The surface that the binder covers on this target, a CARD domain-containing protein from unclassified Candidatus Bathyarchaeota, is made of helical stretches and adjoining loops, with charged side chains set among hydrophobic ones. The binder is a nanobody, numbered sequentially along its chain rather than by an antibody scheme. Every structure here, and every gain, loss or lack of effect, is estimated by computation rather than measured.

Target sequence: MARGERRRLLEGIVVLIRDTTWKCGRVERTVLEFLRNDIKGRGRARIKDMLERLEADGHKRSEFLDAIKRLEKRRIVKIMMPDSA

Starting nanobody: EVQLVESGGGLVRAGGSLRLSCAASLRFSFSFSQTVGWFRQDPGKEREFVAAIRWEDGSTSYPDSVKGRFTISKDNARNAVYLQMNNLKPEDTAVYYCAVKYNVWPDSTRYRYWGQGTQVTVSS

Predicted structure:
């Protein structure tokens, strides 16, 4: 995933649309677990907030962002971006 | 927000047993990426690690001070963690706290969610 795409993803919201862990790695399952435990029960989180709560900084940040994109490609989550491009 | 609630504390004579429980309130479920720990603290002293259970595989760890006397366990169906404390000694007197950390990385050591604590008092 390109560096600029990773930076843009930090401003997005990740939304759970299919509750499955089939063929998911450890980081992907952690993302899904976080969304499942959403305090307001909406199955969504600001990506920035999620990464902070999971201590995903430095190299860990890239690993989580790549995992979120893999989950999106499989239509397990959806990424909602701010209105401006 | 995650809220952890401990119960099962009380007064017991030396040599006795207690079982502590830790339950999560609200919509929180303990899950595979987490480790649940028990800690204890006397007033004016540093918090001491007592037991931990890794949710994914159930592996446990204990310091030498409680090994063989304390057992941590989990119950997936009840979404709860227990600390069975046997052969209690006066030095086990403390406030006991349940806590949760994420264990995604080897260097993740910080417990992020803490309960309010339950008092355990062991009389001689």
């Amino acid at each position: 995933m390109a560096r600029g795409e990773r930076r843009r993803l930090l401003e997005g919201i990740v939304v759970l649309i299919r509750d499955t862990t089939w063929k998911c790695g450890r980081v992907e399952r952690t993302v899904l677990e976080f969304l499942r435990n959403d305090i307001k029960g909406r199955g969504r989180a600001r990506i920035k907030d999620m990464l902070e709560r999971l201590e995903a900084d430095g190299h860990k940040r890239s690993e989580f962002l790549d995992a979120i994109k893999r989950l999106e490609k499989r239509r397990i989550v959806k990424i909602m971006m701010p209105d401006s491009a | 927000e995650v809220q952890l609630v401990e119960s099962g504390g009380g007064l017991v004579r030396a040599g006795g047993s207690l079982r502590l429980s830790c339950a999560a309130s609200l919509r929180f479920s303990f899950s595979f990426s987490q480790t649940v720990g028990w800690f204890r603290q006397d007033p004016g002293k540093e918090r001491e690690f007592v037991a931990a259970i890794r949710w994914e595989d159930g592996s446990t760890s204990y310091p030498d001070s409680v090994k063989g006397r304390f057992t941590i366990s989990k119950d997936n169906a009840r979404n709860a963690v227990y600390l069975q404390m046997n052969n209690l000694k006066p030095e086990d007197t403390a406030v006991y706290y349940c806590a949760v950390k994420y264990n995604v990385w080897p260097d993740s050591t910080r417990y992020r969610y803490w309960g309010q604590g339950t008092q355990v008092t062991v009389s001689s």

All changes are made in the nanobody, and each mutant is built on and compared with the working design, the best so far. At first this is the starting sequence, which has no reliably modelled position on the target.

The first mutant, F32L with S33E in CDR1, ranks worse. It replaces an aromatic ring with a smaller aliphatic group and adds a negative charge next door. Neither it nor its parent docks convincingly, so contacts cannot explain the difference.

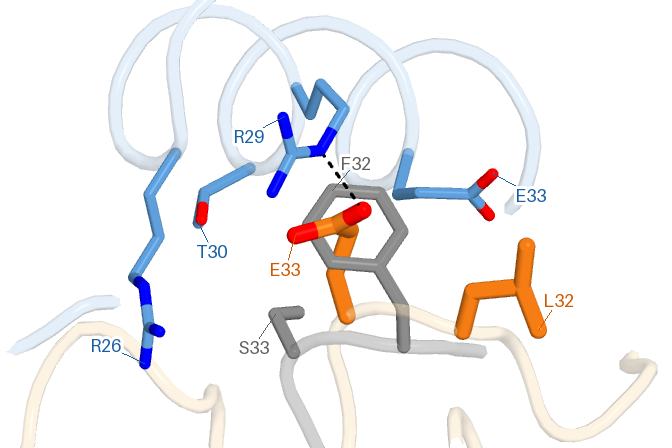
Nanobody changes F32L and S33E near target Arg26, Arg29, Thr30 and Glu33, with old side chains gray, new ones orange and target residues blue. Here and below, any dashes link polar atoms that lie close in one sampled model; the description keeps to bonds found in a majority of the models.

Combining F32K with W105M in CDR3 is predicted to improve binding. A defined pose emerges, in which the nanobody's Met105 lies against target Glu55, His59 and Lys60, while its Lys32 only grazes target Glu33. Flexible methionine may fit where rigid tryptophan does not, although the two effects are not separated. This becomes the working design.

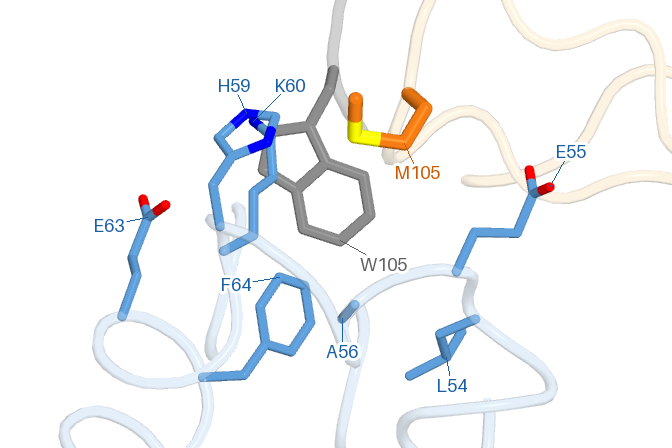
W105M beside target Glu55, His59, Lys60 and their neighbours.

With S31N and K32F, predicted binding is greatly improved. The restored Phe32 spreads across target Arg26, Arg29, Thr30 and Glu33, plausibly because a flat ring suits the nonpolar parts of these side chains. Nanobody Asn31 still touches target Glu33, but the hydrogen bonds that Ser31 and Ser33 made to it are gone. Elsewhere, nanobody Arg112 gains a salt bridge to target Glu52. Both changes are kept, so the working design differs from the start by S31N and W105M.

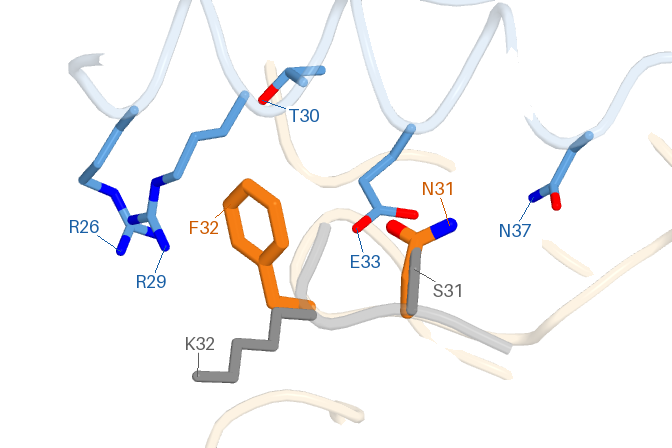
S31N and K32F against target Arg26, Arg29, Thr30, Glu33 and Asn37.

R27Y with Y102Q ranks far worse. In the working design, Arg27 of CDR1 rests on the target loop at Lys40 and Gly41, and Tyr102 of CDR3 covers target Phe34 and Leu54. The mutant has no dependable pose. Glutamine would be a poor substitute for a ring on that hydrophobic pair, though either change could be responsible.

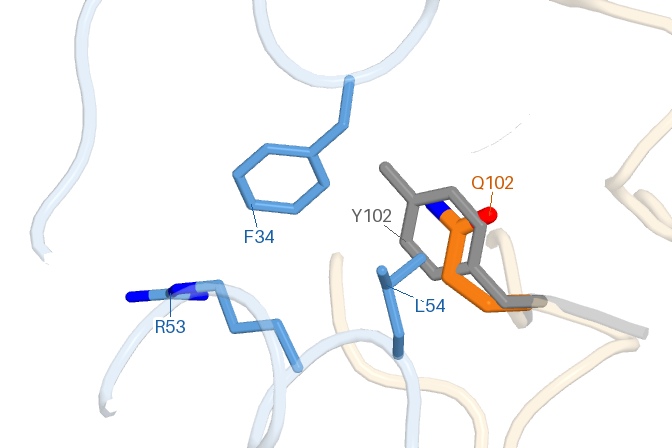
Y102Q, laid onto the earlier design's pose, near target Phe34, Arg53 and Leu54.

The pair R27D and Y113P is predicted to destabilize the complex severely, leaving the nanobody's placement uncertain. Aspartate shortens the side chain and reverses the charge beside target Lys40 and Gly41. Proline removes the CDR3 ring that leans on target Arg53 and may also distort the backbone.

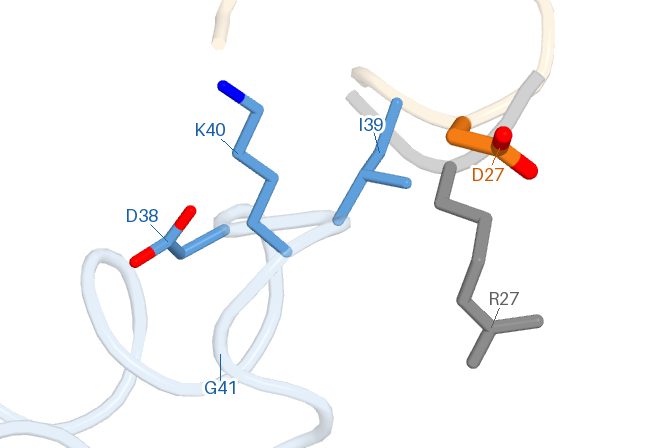
R27D beside the target loop from Asp38 to Gly41.

Predicted binding is sharply reduced by F32M with S108Y, and no clear docking remains. Methionine lacks the flat face that Phe32 presents to the target helix. In CDR3, Ser108 hydrogen-bonds to target Glu55, and tyrosine would carry its hydroxyl much farther out.

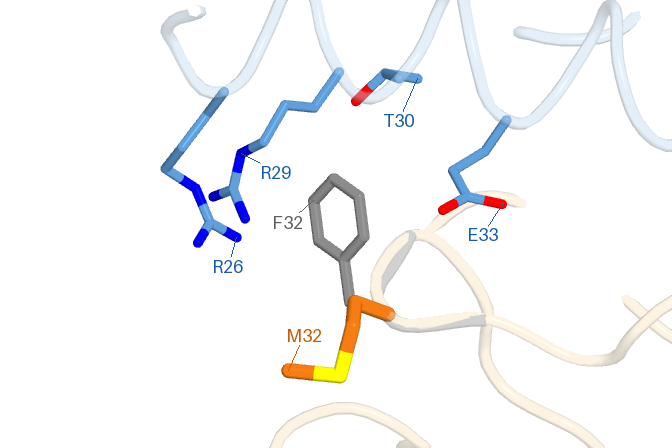
F32M, laid onto the earlier design's pose, near target Arg26, Arg29, Thr30 and Glu33.

Changing the same positions with F32T and S108V also ranks far worse, without a settled pose. Threonine is probably too short to span target Arg26 to Glu33, and valine has no hydroxyl to offer target Glu55.

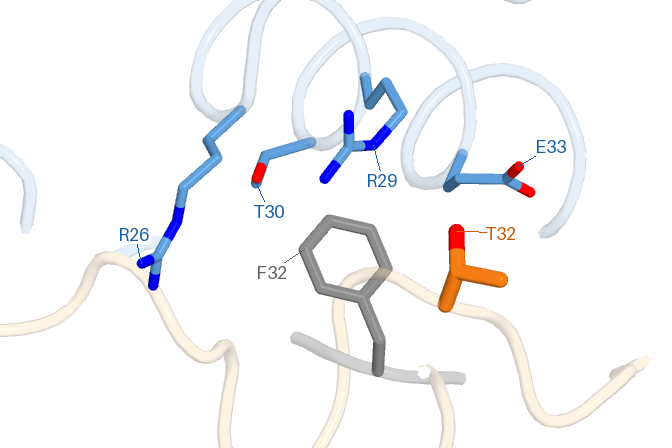
F32T facing target Arg26, Arg29, Thr30 and Glu33.

E56D with S108L is predicted to impair binding greatly. Glu56, in the nanobody's CDR2, forms a salt bridge with target Arg26, and aspartate keeps the charge but shortens its reach. Leucine cannot replace the serine's hydrogen bond to target Glu55. With no trustworthy model of the complex, the two effects cannot be weighed.

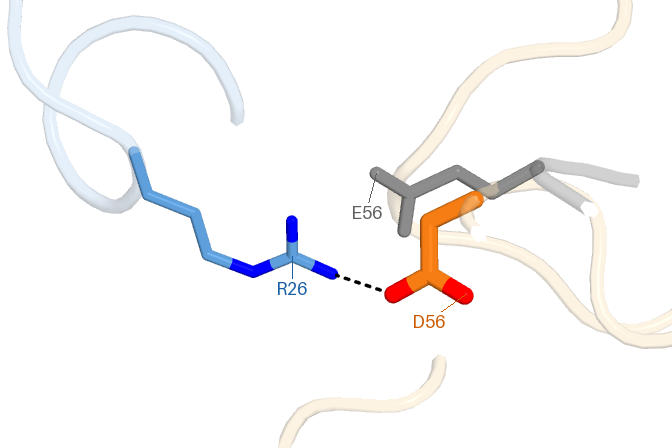
E56D and target Arg26.

The mutant carrying V104Y and S108N ranks far worse and cannot be placed with confidence. Val104 of CDR3 nestles among target Leu54, Ala56, Lys60 and Phe64, a largely hydrophobic spot that tyrosine may overfill. Asparagine can donate a hydrogen bond, but perhaps not with the geometry that serine offers target Glu55.

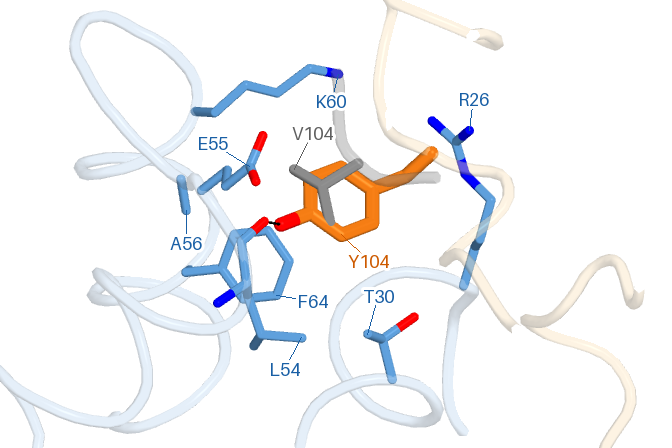
V104Y among target Leu54, Ala56, Lys60, Phe64 and nearby residues.

For R27S with N31H, predicted binding is reduced, although a pose survives. Nanobody Ser27 gives up the arginine's contact with target Lys40 and Gly41 and merely brushes Arg36 and Asn37, while His31 touches target Glu33 as the asparagine did. The salt bridge from nanobody Arg112 to target Glu52 also disappears. Thinner coverage of the loop may contribute.

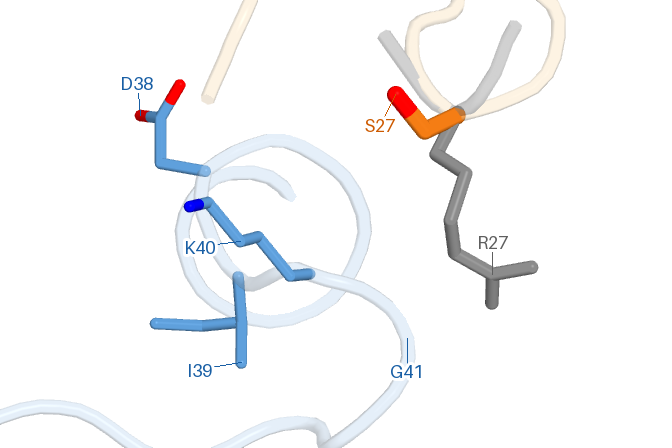
R27S beside target Asp38, Ile39, Lys40 and Gly41.

Y102R with S108G is predicted to destabilize the complex strongly, and the pose becomes unreliable. Arginine would bring a charge onto target Phe34 and Leu54, while glycine gives up the hydrogen bond to target Glu55 and may loosen CDR3.

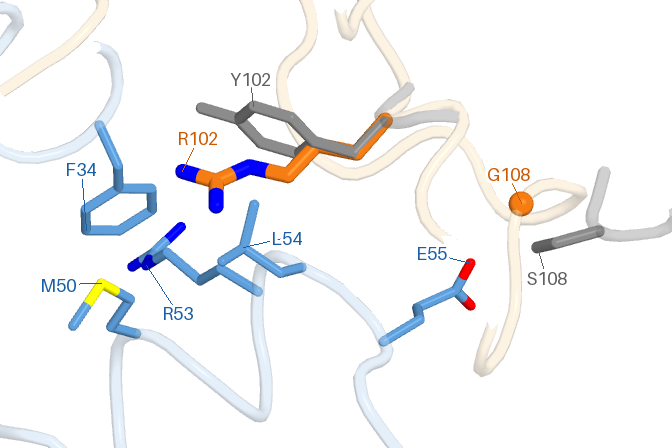
Y102R and S108G, laid onto the earlier design's pose, near target Phe34, Arg53, Leu54 and Glu55.

Pairing F32M with R110Y ranks far worse, with no well-defined complex. Besides losing the Phe32 ring, the nanobody loses a CDR3 arginine that lies against target Glu55, where positive charge should be welcome. Methionine at 32 has now fared badly with two partners, which suggests, without proving, that the ring matters.

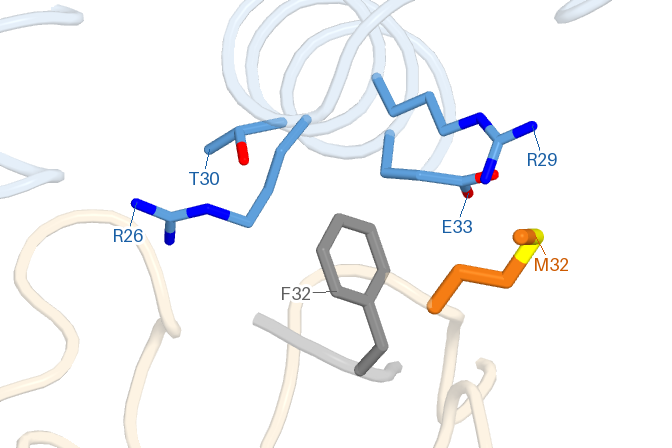
F32M facing target Arg26, Arg29, Thr30 and Glu33.

S29T with R112V is predicted to stabilize the complex. In CDR1, Thr29 keeps the serine's backbone hydrogen bond with target Asn37. In CDR3, Val112 trades the arginine's salt bridge to target Glu52 and its packing on Arg53 for a backbone hydrogen bond with Arg53. Nanobody Glu1 also loses its salt bridge to target Arg53. The contacts do not readily explain the gain, but exposed ion pairs often contribute little, and β-branched residues may steady the loops. Both changes enter the working design.

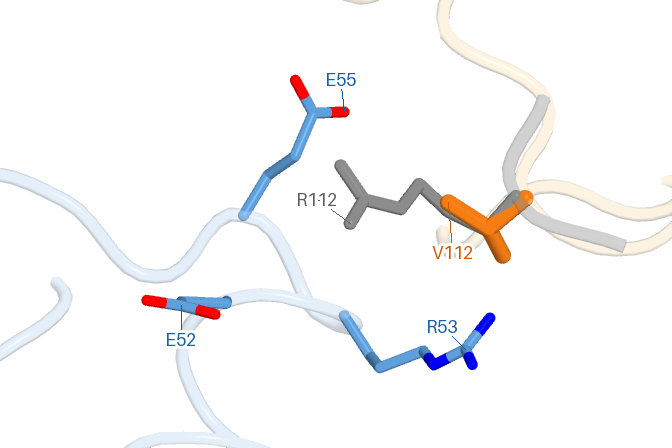
R112V near target Glu52, Arg53 and Glu55.

Predicted binding falls steeply with T29S and Y102R, and the docking is again ambiguous. Serine at 29 made the same backbone bond to target Asn37 in an earlier working design, so the likelier cause is replacing the tyrosine over target Phe34 and Leu54.

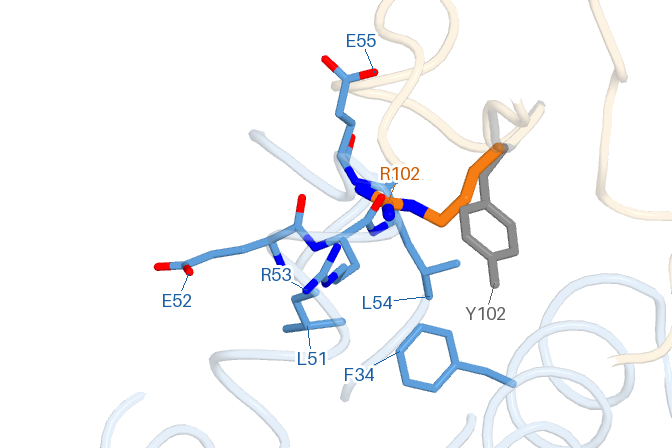
Y102R, laid onto the earlier design's pose, near target Phe34 and Leu51 to Glu55.

N31S with Y102R likewise ranks far worse and yields no credible pose. Asn31 touches target Glu33, but serine has done so too. Arginine at 102 has now accompanied a large loss with three different partners, consistent with target Phe34 and Leu54 preferring an aromatic neighbour.

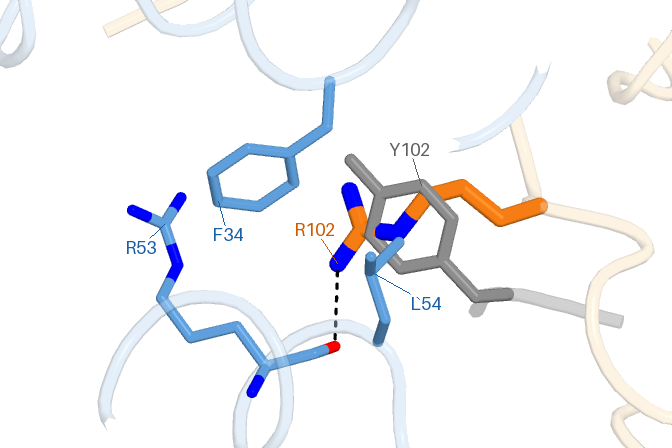
Y102R beside target Phe34, Arg53 and Leu54.

R54L with S108K is predicted to impair binding substantially. Leucine removes a CDR2 positive charge that sat close to target Arg26, but makes no lasting contact itself. Nanobody Lys108 replaces the hydrogen bond to target Glu55 with packing and forms a salt bridge to target Asp57, while nanobody Arg110 gains a hydrogen bond to the backbone of target Glu52. However, nanobody Ser33 loses touch with target Thr30, and Met105 with target Glu55. Better charge pairing may not make up for a poorer fit, though the contacts leave the size of the drop unexplained.

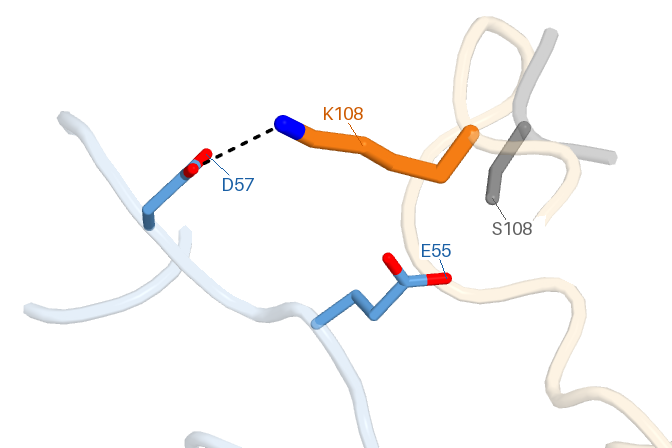
S108K with target Glu55 and Asp57.

With R110K and Y113L, predicted binding is much reduced and the nanobody's position is in doubt. Lysine preserves the charge beside target Glu55, and leucine preserves hydrophobic character beside target Arg53. Both lose a flat group, however, so shape may matter at one or both sites.

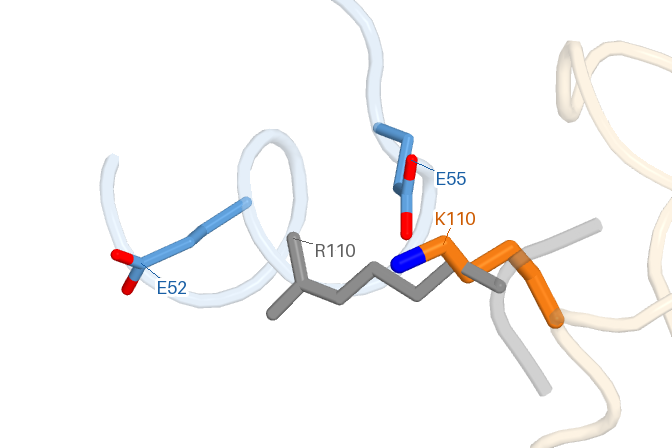
R110K near target Glu52 and Glu55.

R27P with E56I ranks far worse, and no stable placement is found. Nanobody Arg27, which now rests on target Ile39, gives way to a short ring that constrains the CDR1 backbone. Isoleucine cannot form the salt bridge to target Arg26.

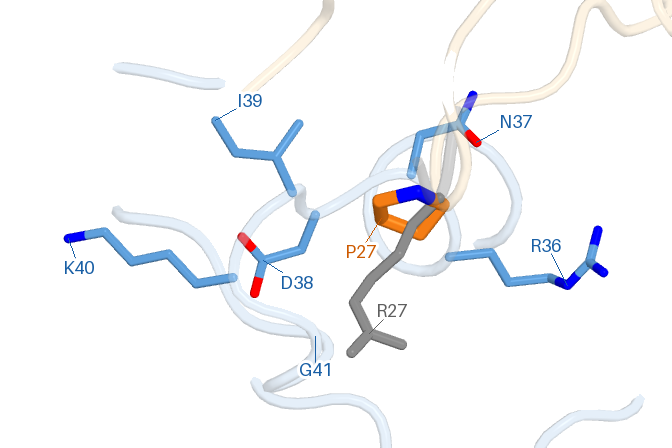
R27P, laid onto the earlier design's pose, beside target Arg36 to Gly41.

The best design overall carries S29T, S31N, W105M and R112V. It ranks far better than the start and has a confidently predicted interface.

Final nanobody: EVQLVESGGGLVRAGGSLRLSCAASLRFTFNFSQTVGWFRQDPGKEREFVAAIRWEDGSTSYPDSVKGRFTISKDNARNAVYLQMNNLKPEDTAVYYCAVKYNVMPDSTRYVYWGQGTQVTVSS

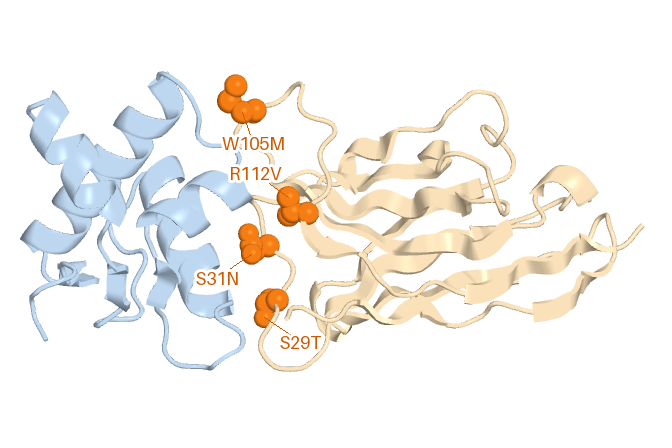
The final complex, with the target pale blue, the nanobody pale orange and the side chains that differ from the start as orange spheres.

Since changes come in pairs, the preferences at individual positions are inferences. The predictions favor two aromatic anchors on the nanobody: Phe32 across the target helix from Arg26 to Glu33, and Tyr102 over target Phe34 and Leu54. They also favor a compact hydrophobic residue at 104 against target Leu54, Ala56, Lys60 and Phe64, with flexible Met105 alongside. Around target Glu55, they favor the small hydroxyl of Ser108, every tested replacement of which accompanies a large loss, together with Arg110.

At the edges, the favored nanobody keeps Glu56 paired with target Arg26, long Arg27 on the target's Ile39 loop and aromatic Tyr113 on target Arg53. Thr29 and Val112 add backbone hydrogen bonds with target Asn37 and Arg53. The predictions argue against charged or nonaromatic residues at the two anchors, extra bulk at 104 or 108, and proline at 27 or 113. They give little reason to chase additional salt bridges at the expense of close fit.